# Editing a nanobody against the toxin RelE

The starting design is a nanobody (VHH) that finds no well-defined position on its target, the bacterial toxin RelE. All structures and binding effects described here come from computed models, not from measurements.

Target sequence: MQIIARRTLKQFWAKHPQAEAPLRSWYAVVAKSSWKGSADIKARYGTADFVSDNRVIFDIGGNKYRLVVHVSYTYQRVLVKFIGTHADYDDIDPRTV

Starting design: QLQLVESGGGLVQAGGSLRLSCTASGRTYNMGWFRQGPGKEREFVALIMWDTGLAYYADSVKGRFTISRDNAKNTLYLQMNSLKSEDTAVYYCAAREDRGAFSRRNYYWGKGTRVTVSS

Residues are numbered sequentially along each chain, not by an antibody scheme. Every edit is in the binder, and each variant is built on the current lead, the best design so far.

## 1. L54R/A101W

L54R/A101W is predicted to bind worse than the start. It trades a leucine for a positive charge and an alanine for a bulky ring, but neither design docks reliably, so no contact explains the loss.

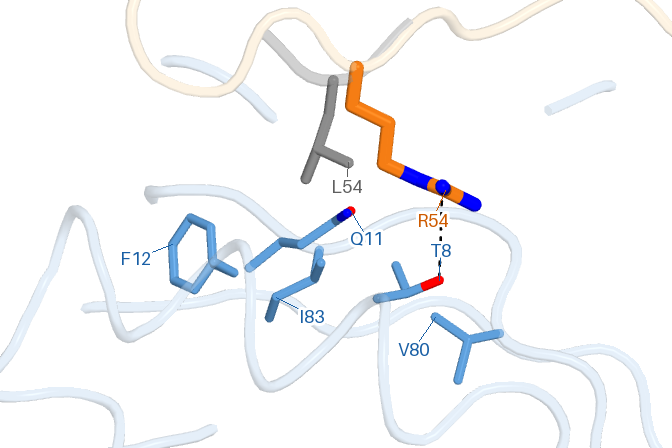
L54R beside target T8, Q11, F12, V80 and I83, with the old side chain gray, the new one orange and target residues blue. Here and below, any dashes link polar atoms that lie close in one sampled model; only those that persist from model to model count as bonds in the text.

## 2. N30K/L54H

With N30K/L54H, predicted affinity falls. A short amide becomes a long cation and leucine becomes a polar ring, and the binder's placement stays uncertain.

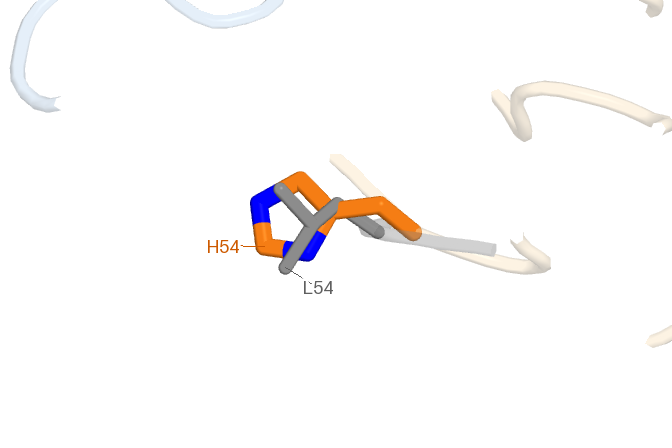
L54H, with the old binder laid onto the new pose and no target residue near enough to draw.

## 3. G53V/Y56K

G53V/Y56K is expected to hurt. Valine restricts a flexible backbone position and lysine replaces an aromatic surface, but without a dependable pose the cause remains open.

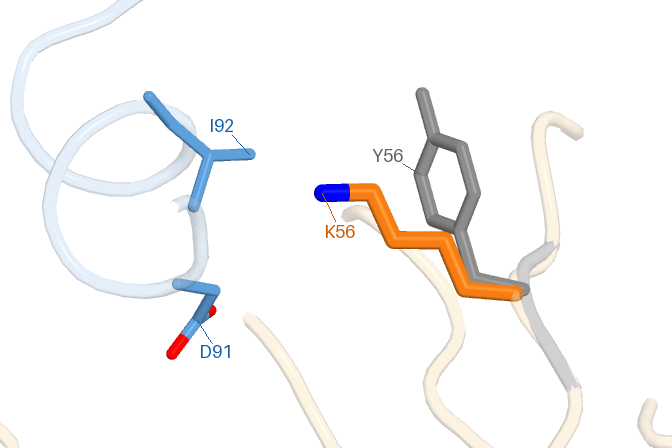
Y56K near target D91 and I92, with the old binder laid onto the new pose.

## 4. D51S/L54R

For D51S/L54R, predicted binding is weaker. Removing an acid and adding a base makes the binder more positive without settling it on the target. The start remains the current lead.

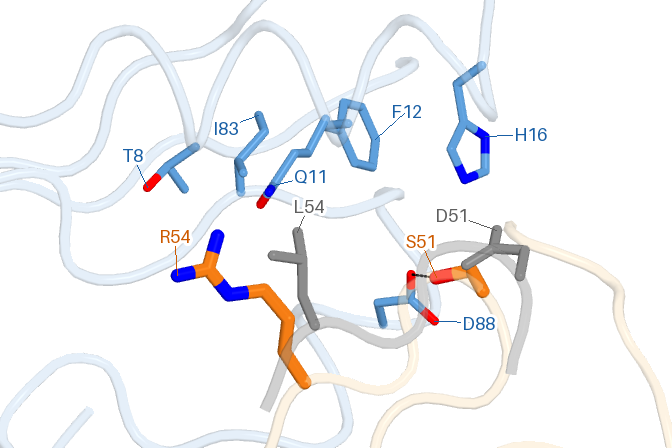
D51S/L54R with target T8, Q11, F12, H16, I83 and D88.

## 5. F102Y/Y107F

F102Y/Y107F is predicted to bind better and becomes the current lead. One ring gains a hydroxyl, the other loses one, and the binder now takes a defined pose. Its F107 grazes target D91, while Y102 holds no consistent contact. Neither edit can be credited alone.

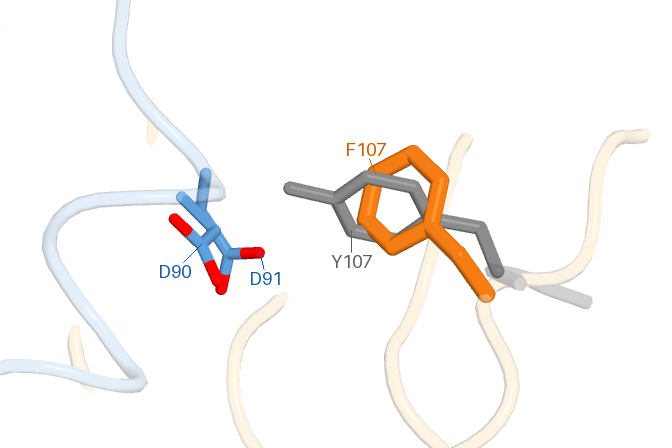
Y107F beside target D90 and D91.

## 6. Y29G/M49L/G100E

With Y29G/M49L/G100E, predicted affinity rises, and all three edits are kept. Binder L49 rests against the target's helical residue D88, as methionine did. G29 gives up the tyrosine's faint contact with that aspartate, and position 100 has no steady partner before or after.

Elsewhere, binder F44 now packs against target D93 and binder L47 against target I92, while binder D51 no longer sits close to target D88. Added packing and less repulsion between acids may explain the gain.

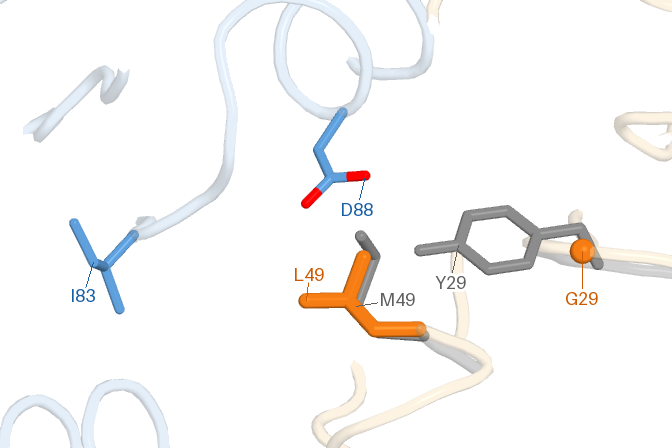
M49L and Y29G with target I83 and D88.

## 7. E97D/F107Q

E97D/F107Q is expected to enhance affinity and is carried forward. The acid at binder position 97 shortens and still has no stable contact. F107 had come to lie against target D91, which Q107 only brushes. That aspartate also loses a hydrogen bond from binder N30 and packing from binder R96.

These losses do not explain an improvement, although a polar amide may suit the acidic surface better than a nonpolar ring.

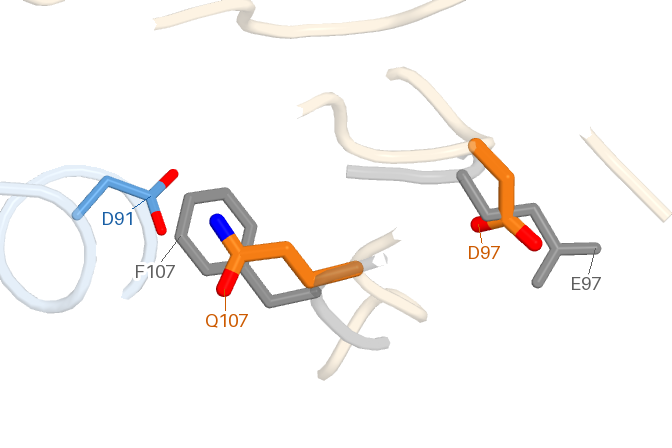
F107Q and E97D with target D91.

## 8. R104E/Q107F

R104E/Q107F is predicted to bind worse, so the current lead stands. The charge reversal at binder position 104 involves no steady target contact. Phenylalanine again packs against target D91, and binder N30 recovers its hydrogen bond there, so the added contacts fail to account for the result.

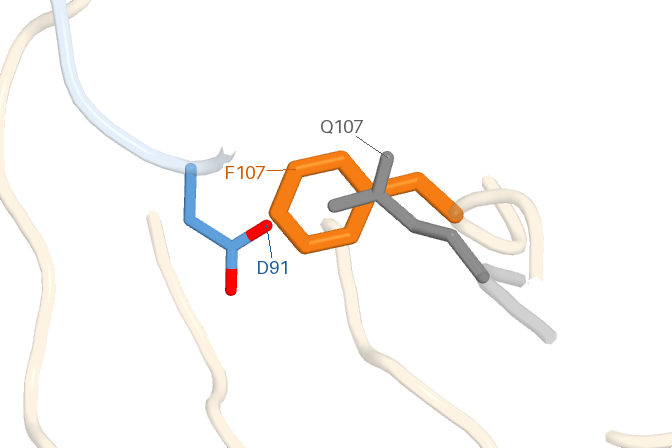
Q107F beside target D91.

## 9. D98P/Q107F

D98P/Q107F is expected to reduce affinity and is dropped. Binder F107 and N30 regain the same contacts with target D91, while position 98 has no lasting partner as either residue. Proline may constrain the loop unfavorably, but its effect cannot be separated from that of phenylalanine.

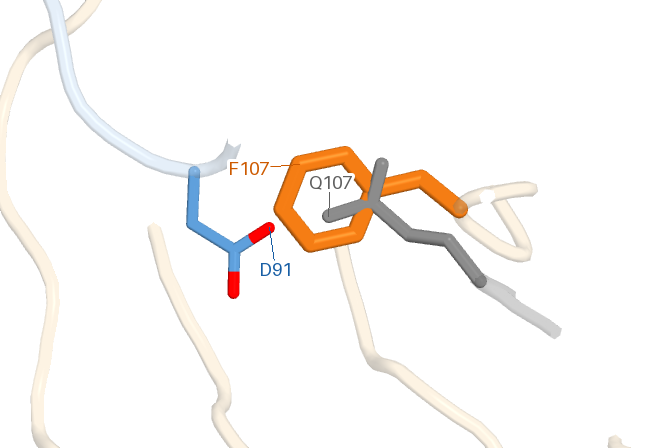
Q107F and target D91.

## 10. D98P/R104E/Q107F

Combining D98P/R104E/Q107F leaves predicted binding about the same, and the current lead stays. Binder F107 and R96 pack against target D91 and binder N30 hydrogen-bonds to it, but binder D51 approaches the like-charged target D88. P98 and E104 form no steady contacts.

It is unclear why the three edits fare better than either pair tried. Their effects appear to depend on one another.

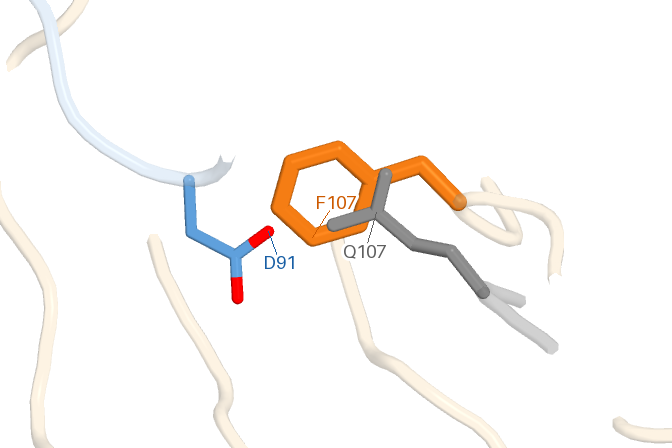
The Q107F edit with target D91.

## 11. A101P/Q107F

With A101P/Q107F, predicted affinity falls, and neither edit is kept. Binder A101 makes a backbone hydrogen bond to target T85, whereas P101 merely skims target A87. F107 touches target D91 as lightly as glutamine does, and binder N30 regains its bond there. Proline stiffens the backbone and lacks an amide hydrogen, so the lost T85 bond is a plausible cost.

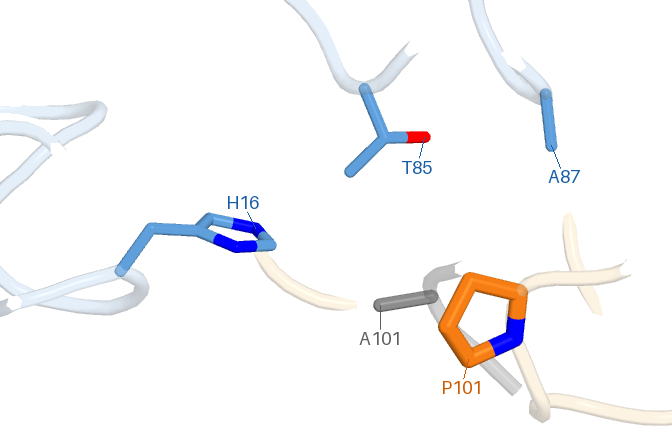
A101P with target H16, T85 and A87.

## 12. D51W/L54S

D51W/L54S is predicted to bind far worse and is discarded. In the current lead, binder D51 packs against and hydrogen-bonds to target H16, and binder L54 lies on T8, Q11 and F12 of a target helix. The variant has no reliable pose. Tryptophan may crowd a polar site, and serine may be too small and polar to cover the helix.

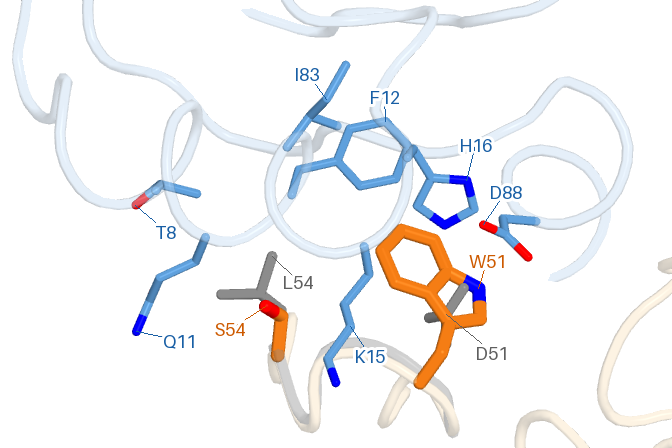
D51W/L54S laid onto the earlier design's pose, with target T8, Q11, F12, K15, H16, I83 and D88.

## 13. D98P/A101P

D98P/A101P is expected to hurt, leaving the current lead in place. Binder position 98 still has no regular contact, and P101 again exchanges the backbone bond to target T85 for a glancing touch on A87. A new salt bridge from binder R104 to target D90 apparently does not compensate. Both variants with A101P lose ground, which casts suspicion on it, although it is never tested alone.

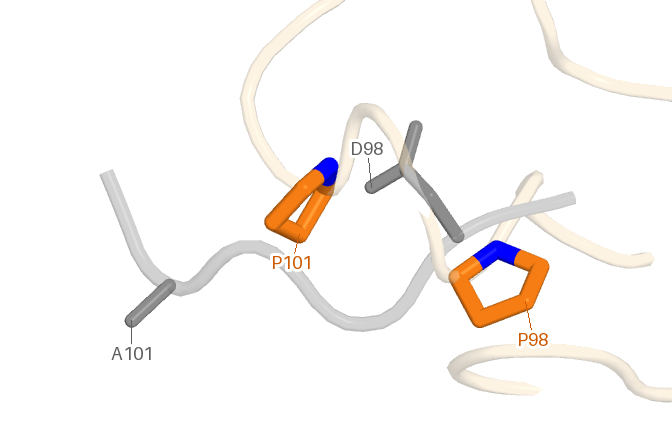
A101P and D98P, with the old binder laid onto the new pose and no target residue near enough to draw.

## 14. W50A/N106K

For W50A/N106K, predicted binding is stronger, and the variant becomes the current lead. Neither position steadily contacts the target before or after. Binder N30 regains its hydrogen bond to target D91 and binder R96 its packing there, although binder D51 moves near the like-charged target D88.

The benefit is probably indirect. Removing a large ring may let neighboring residues settle, and lysine may complement the acidic patch from a distance.

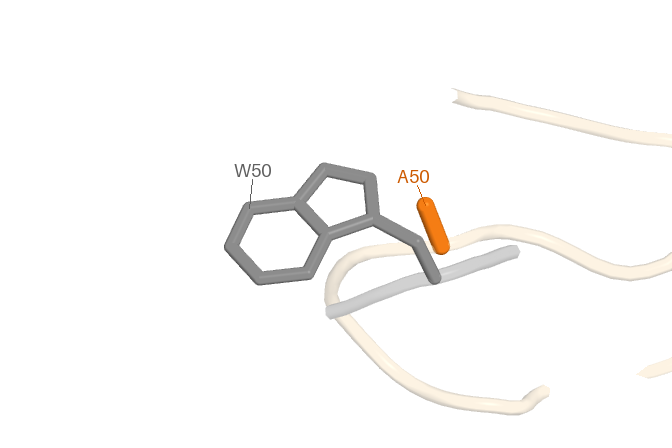
W50A, with no target residue near enough to draw.

## 15. L47R/L54F/Q107R

With L47R/L54F/Q107R, predicted affinity falls sharply, and the variant is set aside. In the current lead, binder L47 sits against target D91 and I92, binder L54 against target Q11 and F12, and binder Q107 grazes target D91. After the edits, the binder has no settled placement.

Arginine might seem a good match for an aspartate, but at position 47 it may spoil nonpolar packing with the isoleucine. Phenylalanine may also fit the helix less well than leucine.

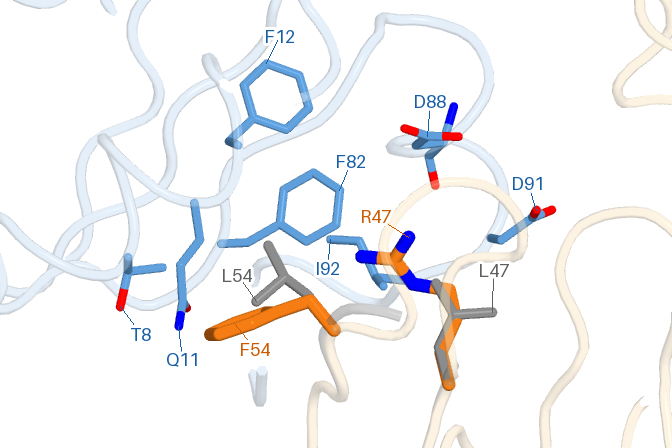
L47R and L54F laid onto the earlier design's pose, with target T8, Q11, F12, F82, D88, D91 and I92.

## 16. A50S/Y102F

A50S/Y102F is expected to reduce affinity and is not kept. Binder position 50 has no steady contact either way. Binder Y102 by now packs against target H86 and A87 and hydrogen-bonds to D90, and phenylalanine retains none of this. The salt bridge from binder R105 to target D90 also disappears, and Q107 replaces N30 as the binder's hydrogen-bond partner for target D91. The tyrosine hydroxyl probably anchors this loop, though A50S may contribute to the loss.

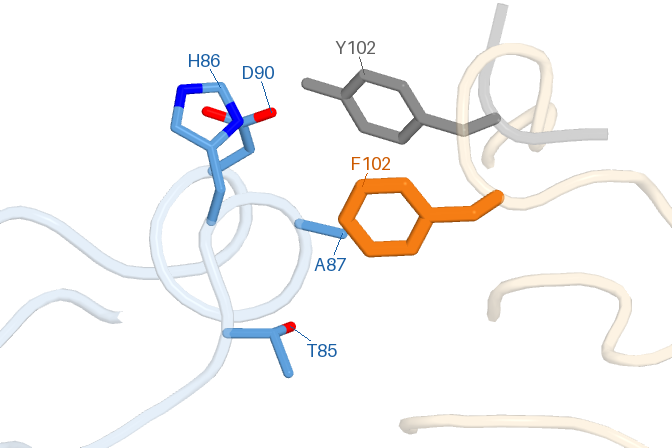
Y102F with target T85, H86, A87 and D90.

## 17. Y56I/Q107E

For Y56I/Q107E, predicted binding is much weaker, and the current lead holds. Binder Y56 lies against target K81, F82 and V97 and hydrogen-bonds to the backbone of I83, while the variant cannot be placed with confidence. Isoleucine lacks both the broad ring and the hydroxyl, and E107 would put an acid near target D91. Either change could undo the pose.

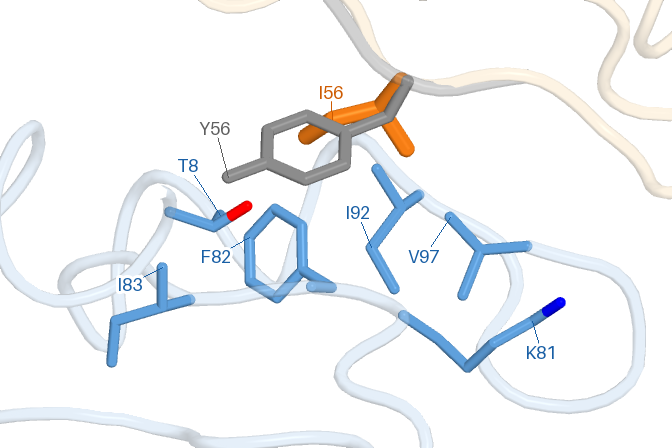
Y56I laid onto the earlier design's pose, with target T8, K81, F82, I83, I92 and V97.

## The resulting design

Variant 14 is the best overall, carrying Y29G/M49L/W50A/E97D/G100E/F102Y/N106K/Y107Q. It is predicted to bind far better than the start, with moderate confidence in its modelled interface.

Final sequence: QLQLVESGGGLVQAGGSLRLSCTASGRTGNMGWFRQGPGKEREFVALILADTGLAYYADSVKGRFTISRDNAKNTLYLQMNSLKSEDTAVYYCAARDDREAYSRRKQYWGKGTRVTVSS

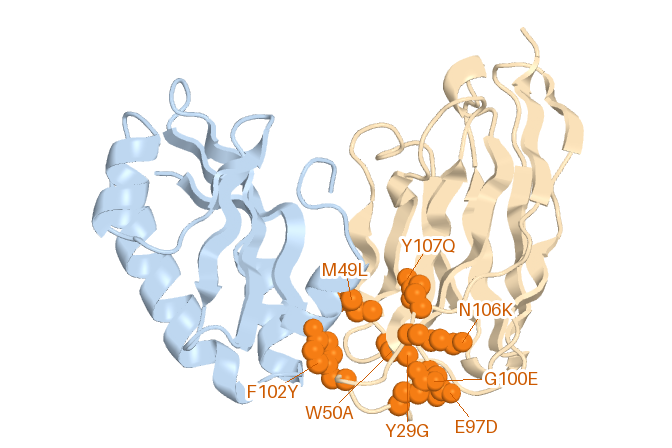
The whole final complex, with the target pale blue, the binder pale orange and side chains that differ from the start as orange spheres.

## What this target wants from a binder

The predictions favor hydrogen-bond donors and well-placed positive charges facing the target's acidic helix. Binder N30 bonds to target D88 and D91, binder R96 forms a salt bridge with target D91, and binder Y102 and R105 both engage target D90. An acid suits binder position 59, where it pairs with target R55 and K81. Binder D51 bonds to target H16 despite another acid nearby.

Packing is favored from uncharged side chains: binder F44 and L47 around target I92, binder L49 on target D88, and binder T52 and L54 around target F12. At binder position 56, tyrosine supplies both a broad ring and a bond to the target backbone.

Although every edit comes in combination, the predictions argue against replacing binder L54 or Y56, placing arginine at 47, tryptophan at 51 or proline at 101, or removing the hydroxyl at 102. They lean toward glutamine at 107, where restoring phenylalanine never improves predicted binding, even when it adds contacts.